# Designing a minibinder for the organic hydroperoxide resistance transcriptional regulator

Target sequence: MLCFALYSAGHAMQQAYKPLLDPLGLTYPQYLVLAALWAEDDQTLGALATQMQLASNTLTPLVKRLEAKGMLTRRRDPADERQVRIALTKTGRALQAHSVEVSRCFLDRTGLSMEQAIRLRDDVLGLRDTLREASDKDSAAGDAYISGGQKKAGH

Starting binder: SHYTEAEQREITREIVERYLYHDALHSPEPQPLEEVVAAIRREVAEALEDDGFNALVDRLTEELMHAR

Here is the predicted structure of the unmutated complex.
């Protein structure tokens, strides 16, 4: 049951992070936003959403909550007023020092070595990429077919 | 250099751990390990103002990769 295994492992993973993140006052999605900014600070909201593979309407509330906590700021992009740029505050940057301990504790709970975790990650990301490519092809083929059929049907 | 040998090792270990844990657990588009190690080597050389720590970086990377 590959589909249920991935679904339930994702849920179990988030539950395992909760006691590690609660002392920092963070939810798991909020932690992932910070992790993305620790790797590359000062991104547009759109770039951050793409990187995290979240819809913008899912990401915006997370960013607003982190801003309210003083972890990041939002500002209008001077190069394109339609875009919002997201940057860490000193407090948000300083929180990175805790991430190593969070990661060590989480990995210990999995019982995996780092090498084993990386192999599992690579396999799961390979599946993700394959499924995304299939979805992109289906959307492109469906759009072309629907356009042809809609010409006849008129809807 | 104004770092003791023990401080140099601890700074190096902290940088190695930060990069490897992030790449393993949080990066949605991870890099090949050799590129991660190259980035670690550059940051260690900058932090210690000395590019003589590549062997230490490599050894600490191997230790972390296989620790249980």
């Amino acid at each position: 049951m590959l589909c249920f295994a991935l679904y339930s492992a994702g849920h179990a993973m988030q539950q395992a992070y909760k006691p590690l993140l609660d002392p920092l006052g963070l939810t798991y999605p909020q932690y992932l936003v910070l992790a993305a900014l620790w790797a590359e600070d000062d991104q547009t909201l759109g770039a951050l959403a793409t990187q995290m593979q979240l819809a913008s309407n899912t990401l915006t509330p997370l960013v607003k909550r982190l801003e309210a906590k003083g972890m990041l700021t939002r500002r209008r992009d001077p190069a394109d007023e339609r875009q919002v740029r997201i940057a860490l505050t000193k407090t948000g940057r300083a929180l990175q020092a805790h991430s190593v301990e969070v990661s060590r504790c989480f990995l210990d709970r999995t019982g995996l070595s780092m090498e084993q975790a990386i192999r599992l990650r690579d396999d799961v990301l390979g599946l993700r990429d394959t499924l995304r490519e299939a979805s992109d092809k289906d959307s492109a083929a469906g759009d072309a077919y629907i356009s042809g059929g809609q010409k006849k049907a008129g809807h | 250099s104004h770092y003791t040998e023990a401080e140099q090792r601890e700074i190096t270990r902290e940088i190695v751990e930060r990069y490897l844990y992030h790449d393993a657990l949080h990066s949605p588009e991870p890099q090949p390990l050799e590129e991660v190690v190259a980035a670690i080597r550059r940051e260690v050389a900058e932090a210690l103002e000395d590019d003589g720590f590549n062997a230490l970086v490599d050894r600490l990377t191997e230790e972390l990769m296989h620790a249980r």

Every structure and binding outcome here is computed, not measured.

## Mutant 1

Q: Binder L20 and D23, in helix 1, become E and I. L20 grazes target M114, while D23 makes a salt bridge and a backbone hydrogen bond with target R121. Do L20E and D23I raise predicted binding?

A: They don't; they lower it sharply. No reliable pose emerges. The lost salt bridge or the charge beside nonpolar M114 could be responsible.

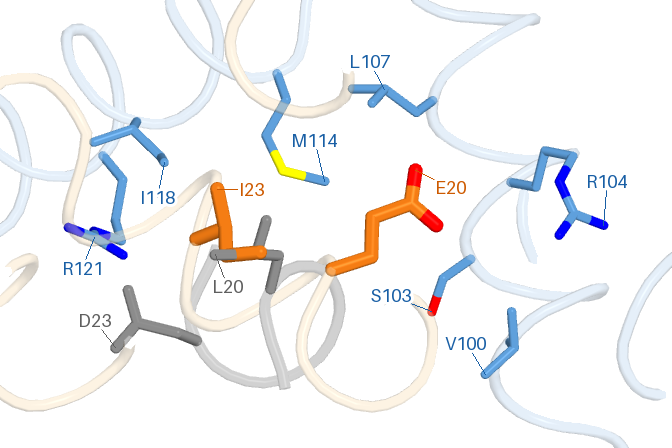
L20E and D23I overlaid on the earlier pose near M114 and R121, with old side chains gray, new ones orange and target residues blue. Throughout, dashed lines are the polar contacts of just the one model drawn; the text counts only contacts that most of the models share.

## Mutant 2

Q: Binder M65, in helix 3, rests against target M114, E115 and I118. How does M65Y affect predicted binding?

A: Binding strength decreases. Tyrosine keeps the contacts with E115 and I118, including a backbone hydrogen bond to E115, but loses M114. Flexible methionine probably fits better than a rigid ring.

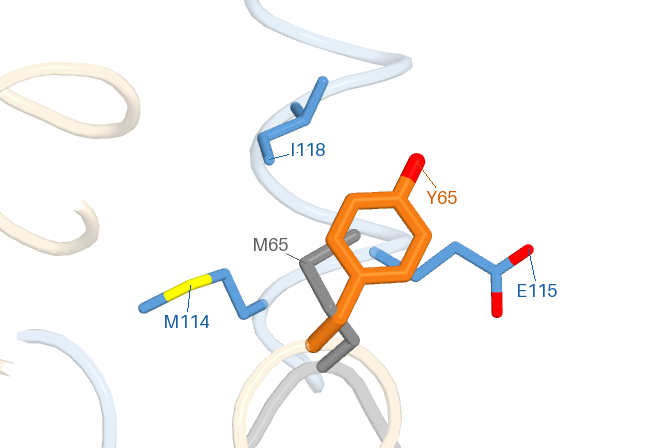
M65Y with target M114, E115 and I118.

## Mutant 3

Q: Binder loop residue P30 lies against target R121 and L125. Is predicted binding diminished by P30S?

A: No, it is about the same. Serine trades that packing for a hydrogen bond to target D122, and binder E29 comes near the like-charged target D129. Gains and losses may cancel. P30 stays.

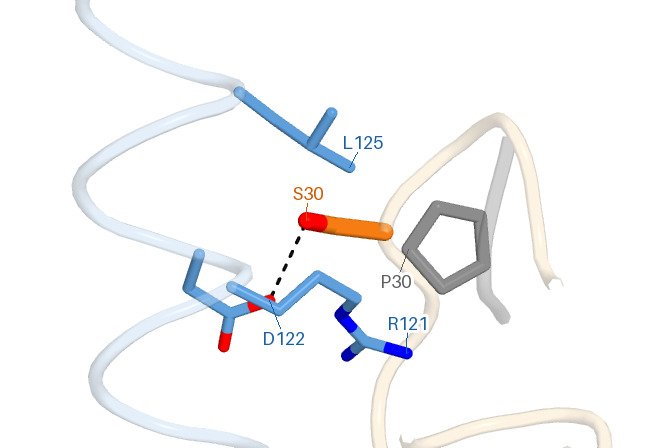
P30S with target R121, D122 and L125.

## Mutant 4

Q: Binder R18, in helix 1, touches target Q96. Does R18Y raise predicted binding?

A: It doesn't; it lowers it greatly, leaving no dependable pose. A bulky ring may fit poorly here, though one lost contact hardly explains so large a drop.

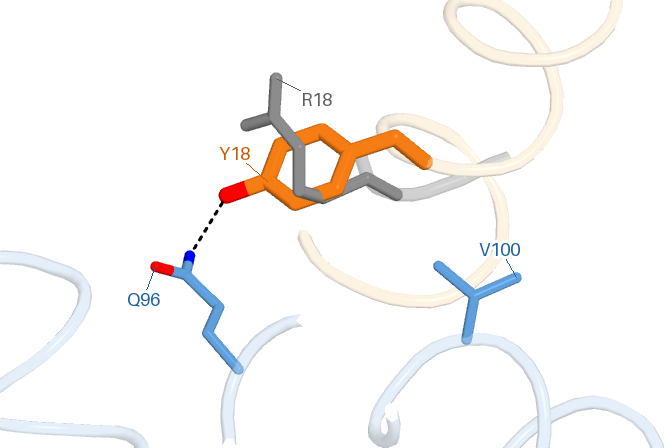
R18Y with target Q96 and V100.

## Mutant 5

Q: Binder D23 pairs with target R121, and binder loop residue P28 touches target Q51 and makes a backbone hydrogen bond with target R128. What impact do D23H and P28F have on predicted binding?

A: Binding strength increases, and this becomes the working design. H23 gives up the salt bridge, keeps the backbone bond and packs against target I118. F28 loses the R128 bond but nestles among target L32, A35, A36, Q51 and M52. Binder M65 adds a backbone bond to target M114. Covering more nonpolar surface probably helps, but neither mutation can take sole credit.

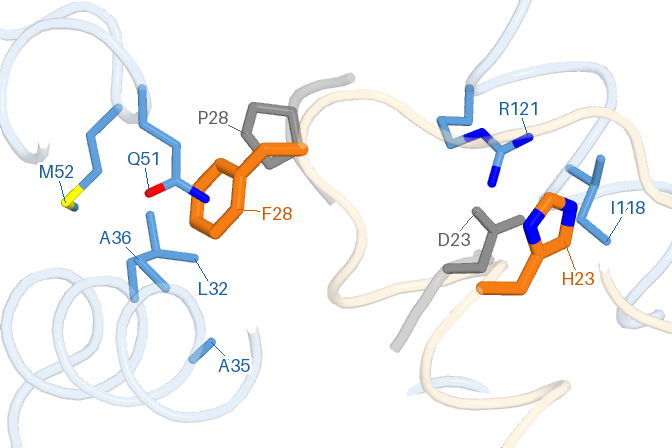
P28F and D23H with target L32, A35, A36, Q51, M52, I118 and R121.

## Mutant 6

Q: In the working design, binder R18 touches target V100, and A67, in the final loop, brushes target S113 and M114. Is predicted binding diminished by R18Q with A67S?

A: No, it is essentially unchanged. Both new residues keep those contacts. Binder H23 gains a hydrogen bond to target R121, while binder M65 loses its bond to target M114. Position 18 seems to need no charge. Neither mutation is kept.

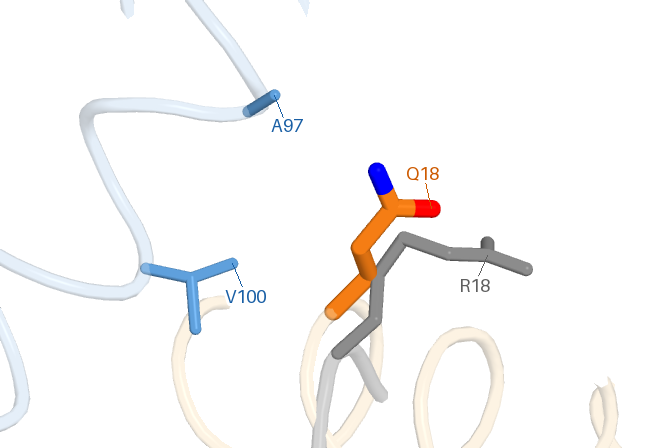
R18Q with target A97 and V100.

## Mutant 7

Q: Binder E49 sits in a loop and has no lasting contact with the target. Does E49G raise predicted binding?

A: It does, and E49G joins the working design. Glycine makes no steady contact either, and binder M65 loses its backbone bond to target M114, so the contacts don't explain the gain. Glycine may ease the binder's own turn.

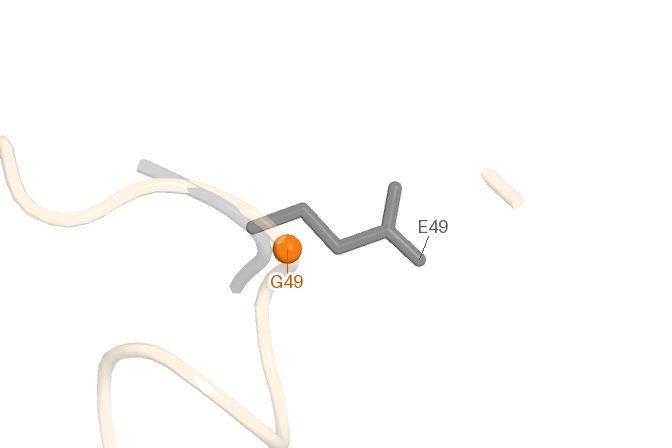
E49G, with no target residue close enough to draw.

## Mutant 8

Q: Binder loop residue E29 forms a salt bridge with target R128. How does E29D affect predicted binding?

A: Binding strength decreases. Aspartate has the same charge but is one carbon shorter, apparently too short to hold R128. Binder H26 also loses a hydrogen bond to target Y31 and picks up contact with target Y17.

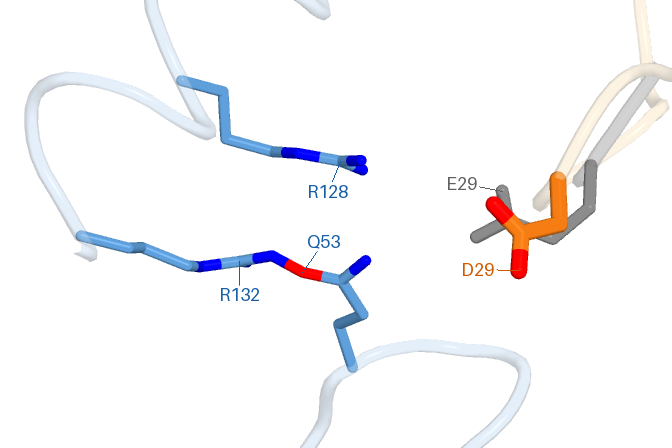
E29D with target Q53, R128 and R132.

## Mutant 9

Q: Binder H23 leans on target I118 and makes a backbone hydrogen bond with target R121. Is predicted binding diminished by H23Q?

A: Yes, severely, and no trustworthy pose remains. Glutamine can form hydrogen bonds, but perhaps cannot replace the flat ring against I118.

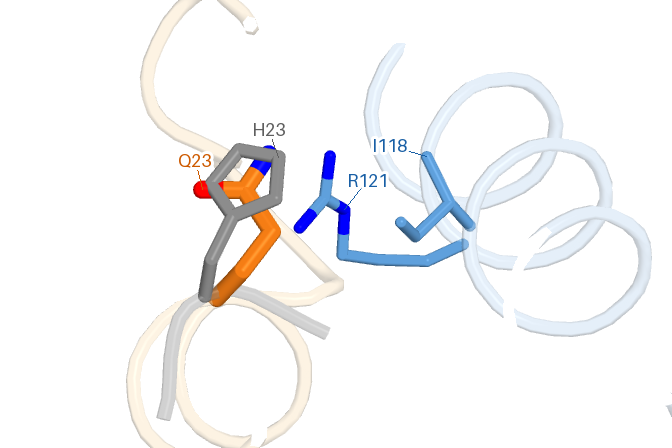
H23Q overlaid on the earlier pose, with target I118 and R121.

## Mutant 10

Q: H23E puts an acid at the same binder position, beside target I118 and R121. Does it raise predicted binding?

A: It doesn't; it lowers it. Glutamate keeps the backbone bond and forms a salt bridge with R121, but loses I118. The charge pair may preserve a pose that glutamine cannot, while being worth less than histidine's packing.

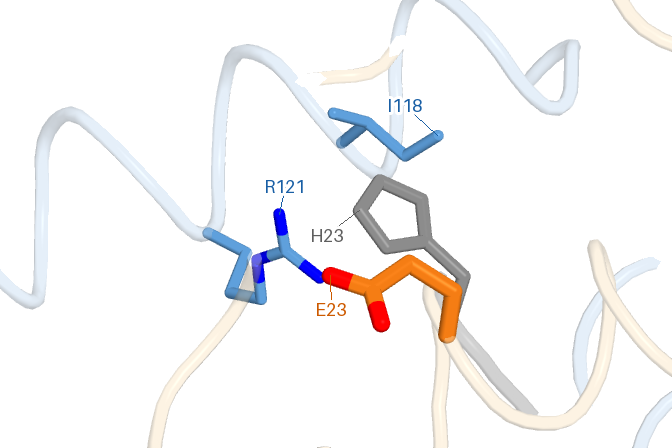
H23E with target I118 and R121.

## Mutant 11

Q: E29L replaces the binder's salt-bridge partner for target R128 with a nonpolar residue. What is its predicted impact?

A: Binding strength decreases. Leucine finds no stable contact, and a new hydrogen bond from binder R68 to the backbone of target G111 does not compensate. Together with E29D, this suggests that position 29 needs both charge and reach.

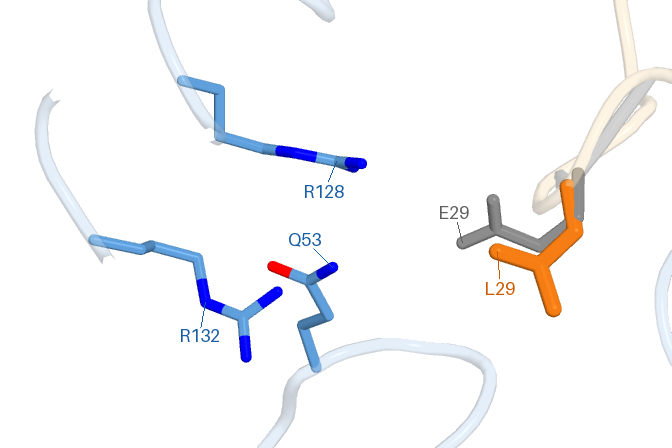
E29L with target Q53, R128 and R132.

## Mutant 12

Q: Binder L20 now packs against target M114, and binder E29 pairs with target R128. Is predicted binding diminished by L20I with E29D?

A: Yes, it is diminished. I20 still touches M114, and binder H23 adds packing against target R121, but the salt bridge and the bond from binder H26 to target Y31 disappear. E29D does similar harm alone, so it could account for the decline.

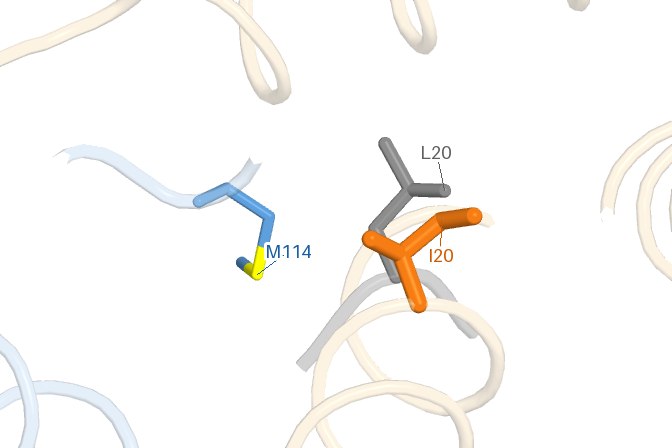
L20I with target M114.

## Mutant 13

Q: Binder H26, in helix 1, rests on target Y31 and hydrogen-bonds to both Y31 and target S103. Does H26L raise predicted binding?

A: It does, and H26L enters the working design. Leucine gives up both bonds but stays against Y31, and binder M65 regains its backbone bond to target M114. A nonpolar side chain may suit this aromatic neighbor better, since burying polar atoms costs them their bonds to water.

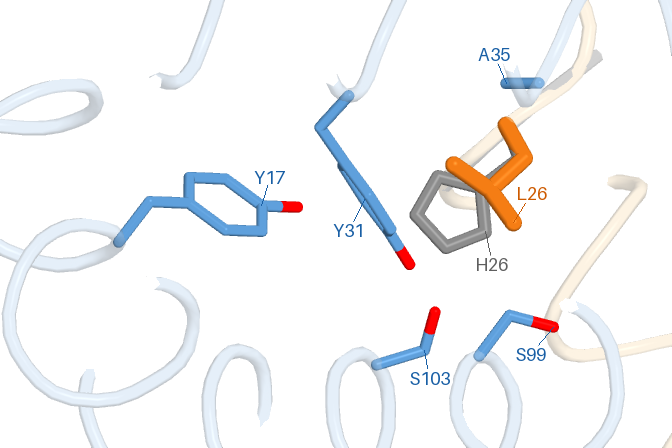
H26L with target Y17, Y31, A35, S99 and S103.

## Mutant 14

Q: Binder L25, in helix 1, touches target S103 and F106, while binder F28 fills the patch around target L32 and M52. How do L25F and F28P affect predicted binding?

A: Binding strength decreases. F25 additionally reaches target L107 and A117, but P28 retains only target Q51, and binder A24 loses target M114. Vacating the patch is a plausible cause, though L25F may contribute.

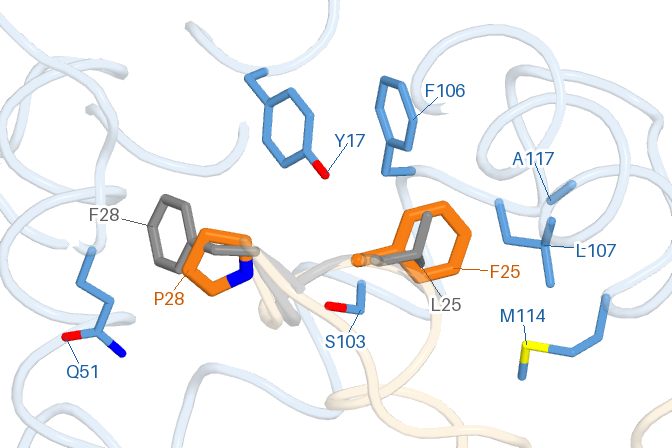
L25F and F28P with target Y17, Q51, S103, F106, L107, M114 and A117.

## Mutant 15

Q: Binder A24, in helix 1, sits against target M114 and I118, and binder L64, in helix 3, also touches M114. Is predicted binding diminished by A24L with L64P?

A: Yes, greatly. L24 adds target L107 and A117, and P64 still touches M114. However, binder M65 loses its packing on M114 and its backbone bonds to M114 and target E115, while binder E63 approaches the like-charged E115. Proline may distort helix 3, or the larger leucine may wedge the surfaces apart.

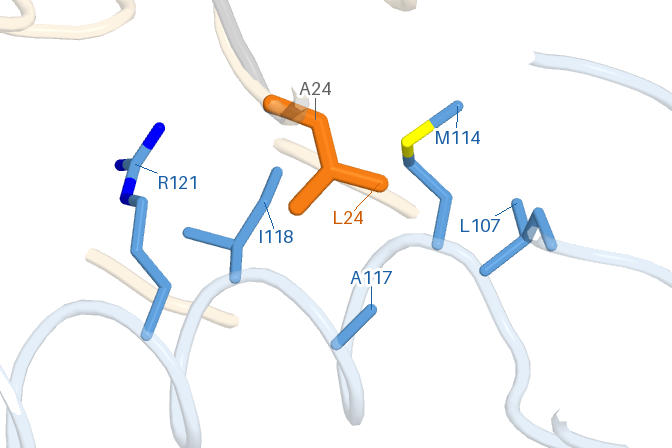
A24L with target L107, M114, A117, I118 and R121.

## Mutant 16

Q: Binder Y21, in helix 1, spans target V100, S103, R104 and M114. Does Y21Q raise predicted binding?

A: It doesn't; it lowers it. Glutamine keeps S103 and R104 but loses the nonpolar V100 and M114, and binder L64 also slips off M114. The broad ring seems necessary to cover this surface.

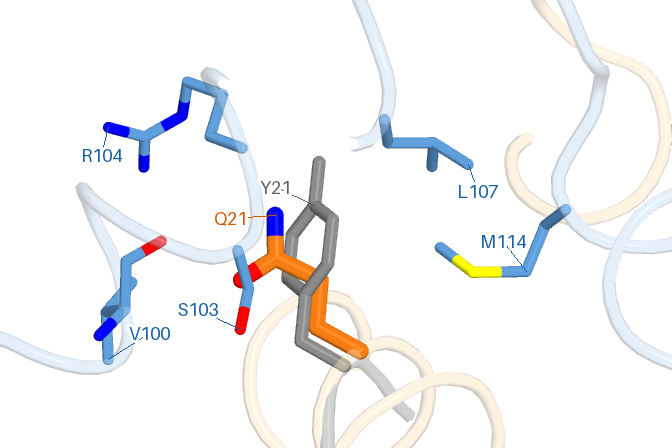
Y21Q with target V100, S103, R104, L107 and M114.

## Mutant 17

Q: Binder H23 contacts target I118 and R121, and binder P30 lies against target R121 and L125. What impact do H23L and P30S have on predicted binding?

A: Binding strength decreases steeply, with no convincing pose. P30S alone is neutral in the starting binder, so H23L is the likelier cause. Nonpolar bulk alone seems no substitute for histidine.

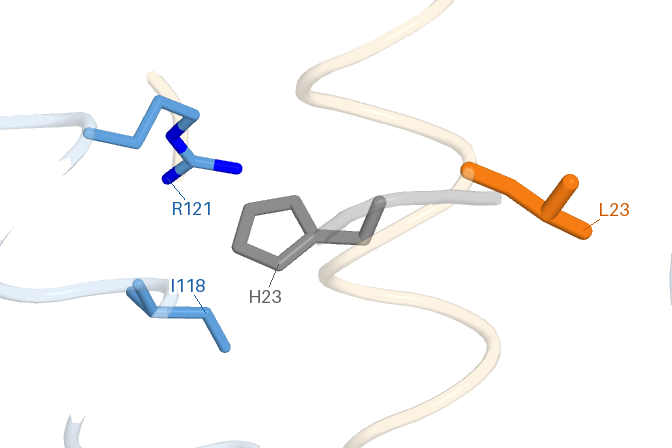
H23L overlaid on the earlier pose, with target I118 and R121.

## What this target wants from a binder

The best design is mutant 13, which carries D23H, H26L, P28F and E49G and is predicted to bind far better than the starting binder.

Final binder: SHYTEAEQREITREIVERYLYHHALLSFEPQPLEEVVAAIRREVAEALGDDGFNALVDRLTEELMHAR

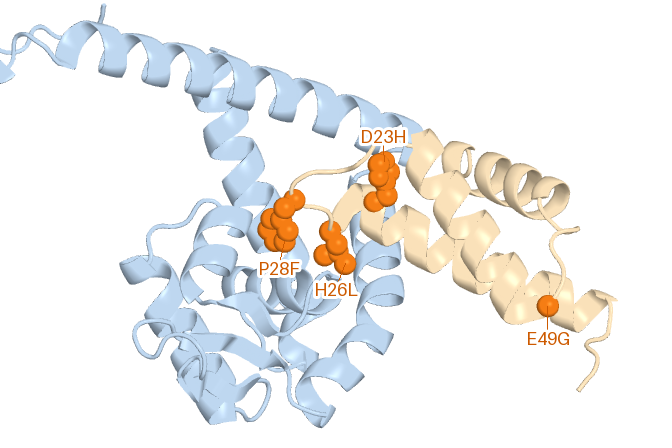
The final complex, with the target pale blue, the binder pale orange and side chains that differ from the start as orange spheres.

The predictions favor a largely nonpolar core. On helix 1, that means aromatic Y21 across target V100 and M114, histidine at 23 against target I118, and leucine at 26 against target Y31. Binder L20, A24, L64 and flexible M65 surround target M114, while L25 meets target F106. In the loop, F28 covers target L32, A35, A36 and M52, though it is never tested alone.

Salt bridges flank this core: binder E17 pairs with target R104, and E29, apparently needing its full length, with target R128. Away from the interface, glycine is favored at binder position 49. Serine at 30 is tolerated, as is glutamine at 18 with serine at 67.

The predictions argue against tyrosine at 18 or 65, glutamine at 21, glutamine or glutamate at 23, and aspartate or leucine at 29. Isoleucine or leucine at 23, glutamate at 20, leucine at 24 and proline at 64 are also suspect, but each is tried only alongside another mutation.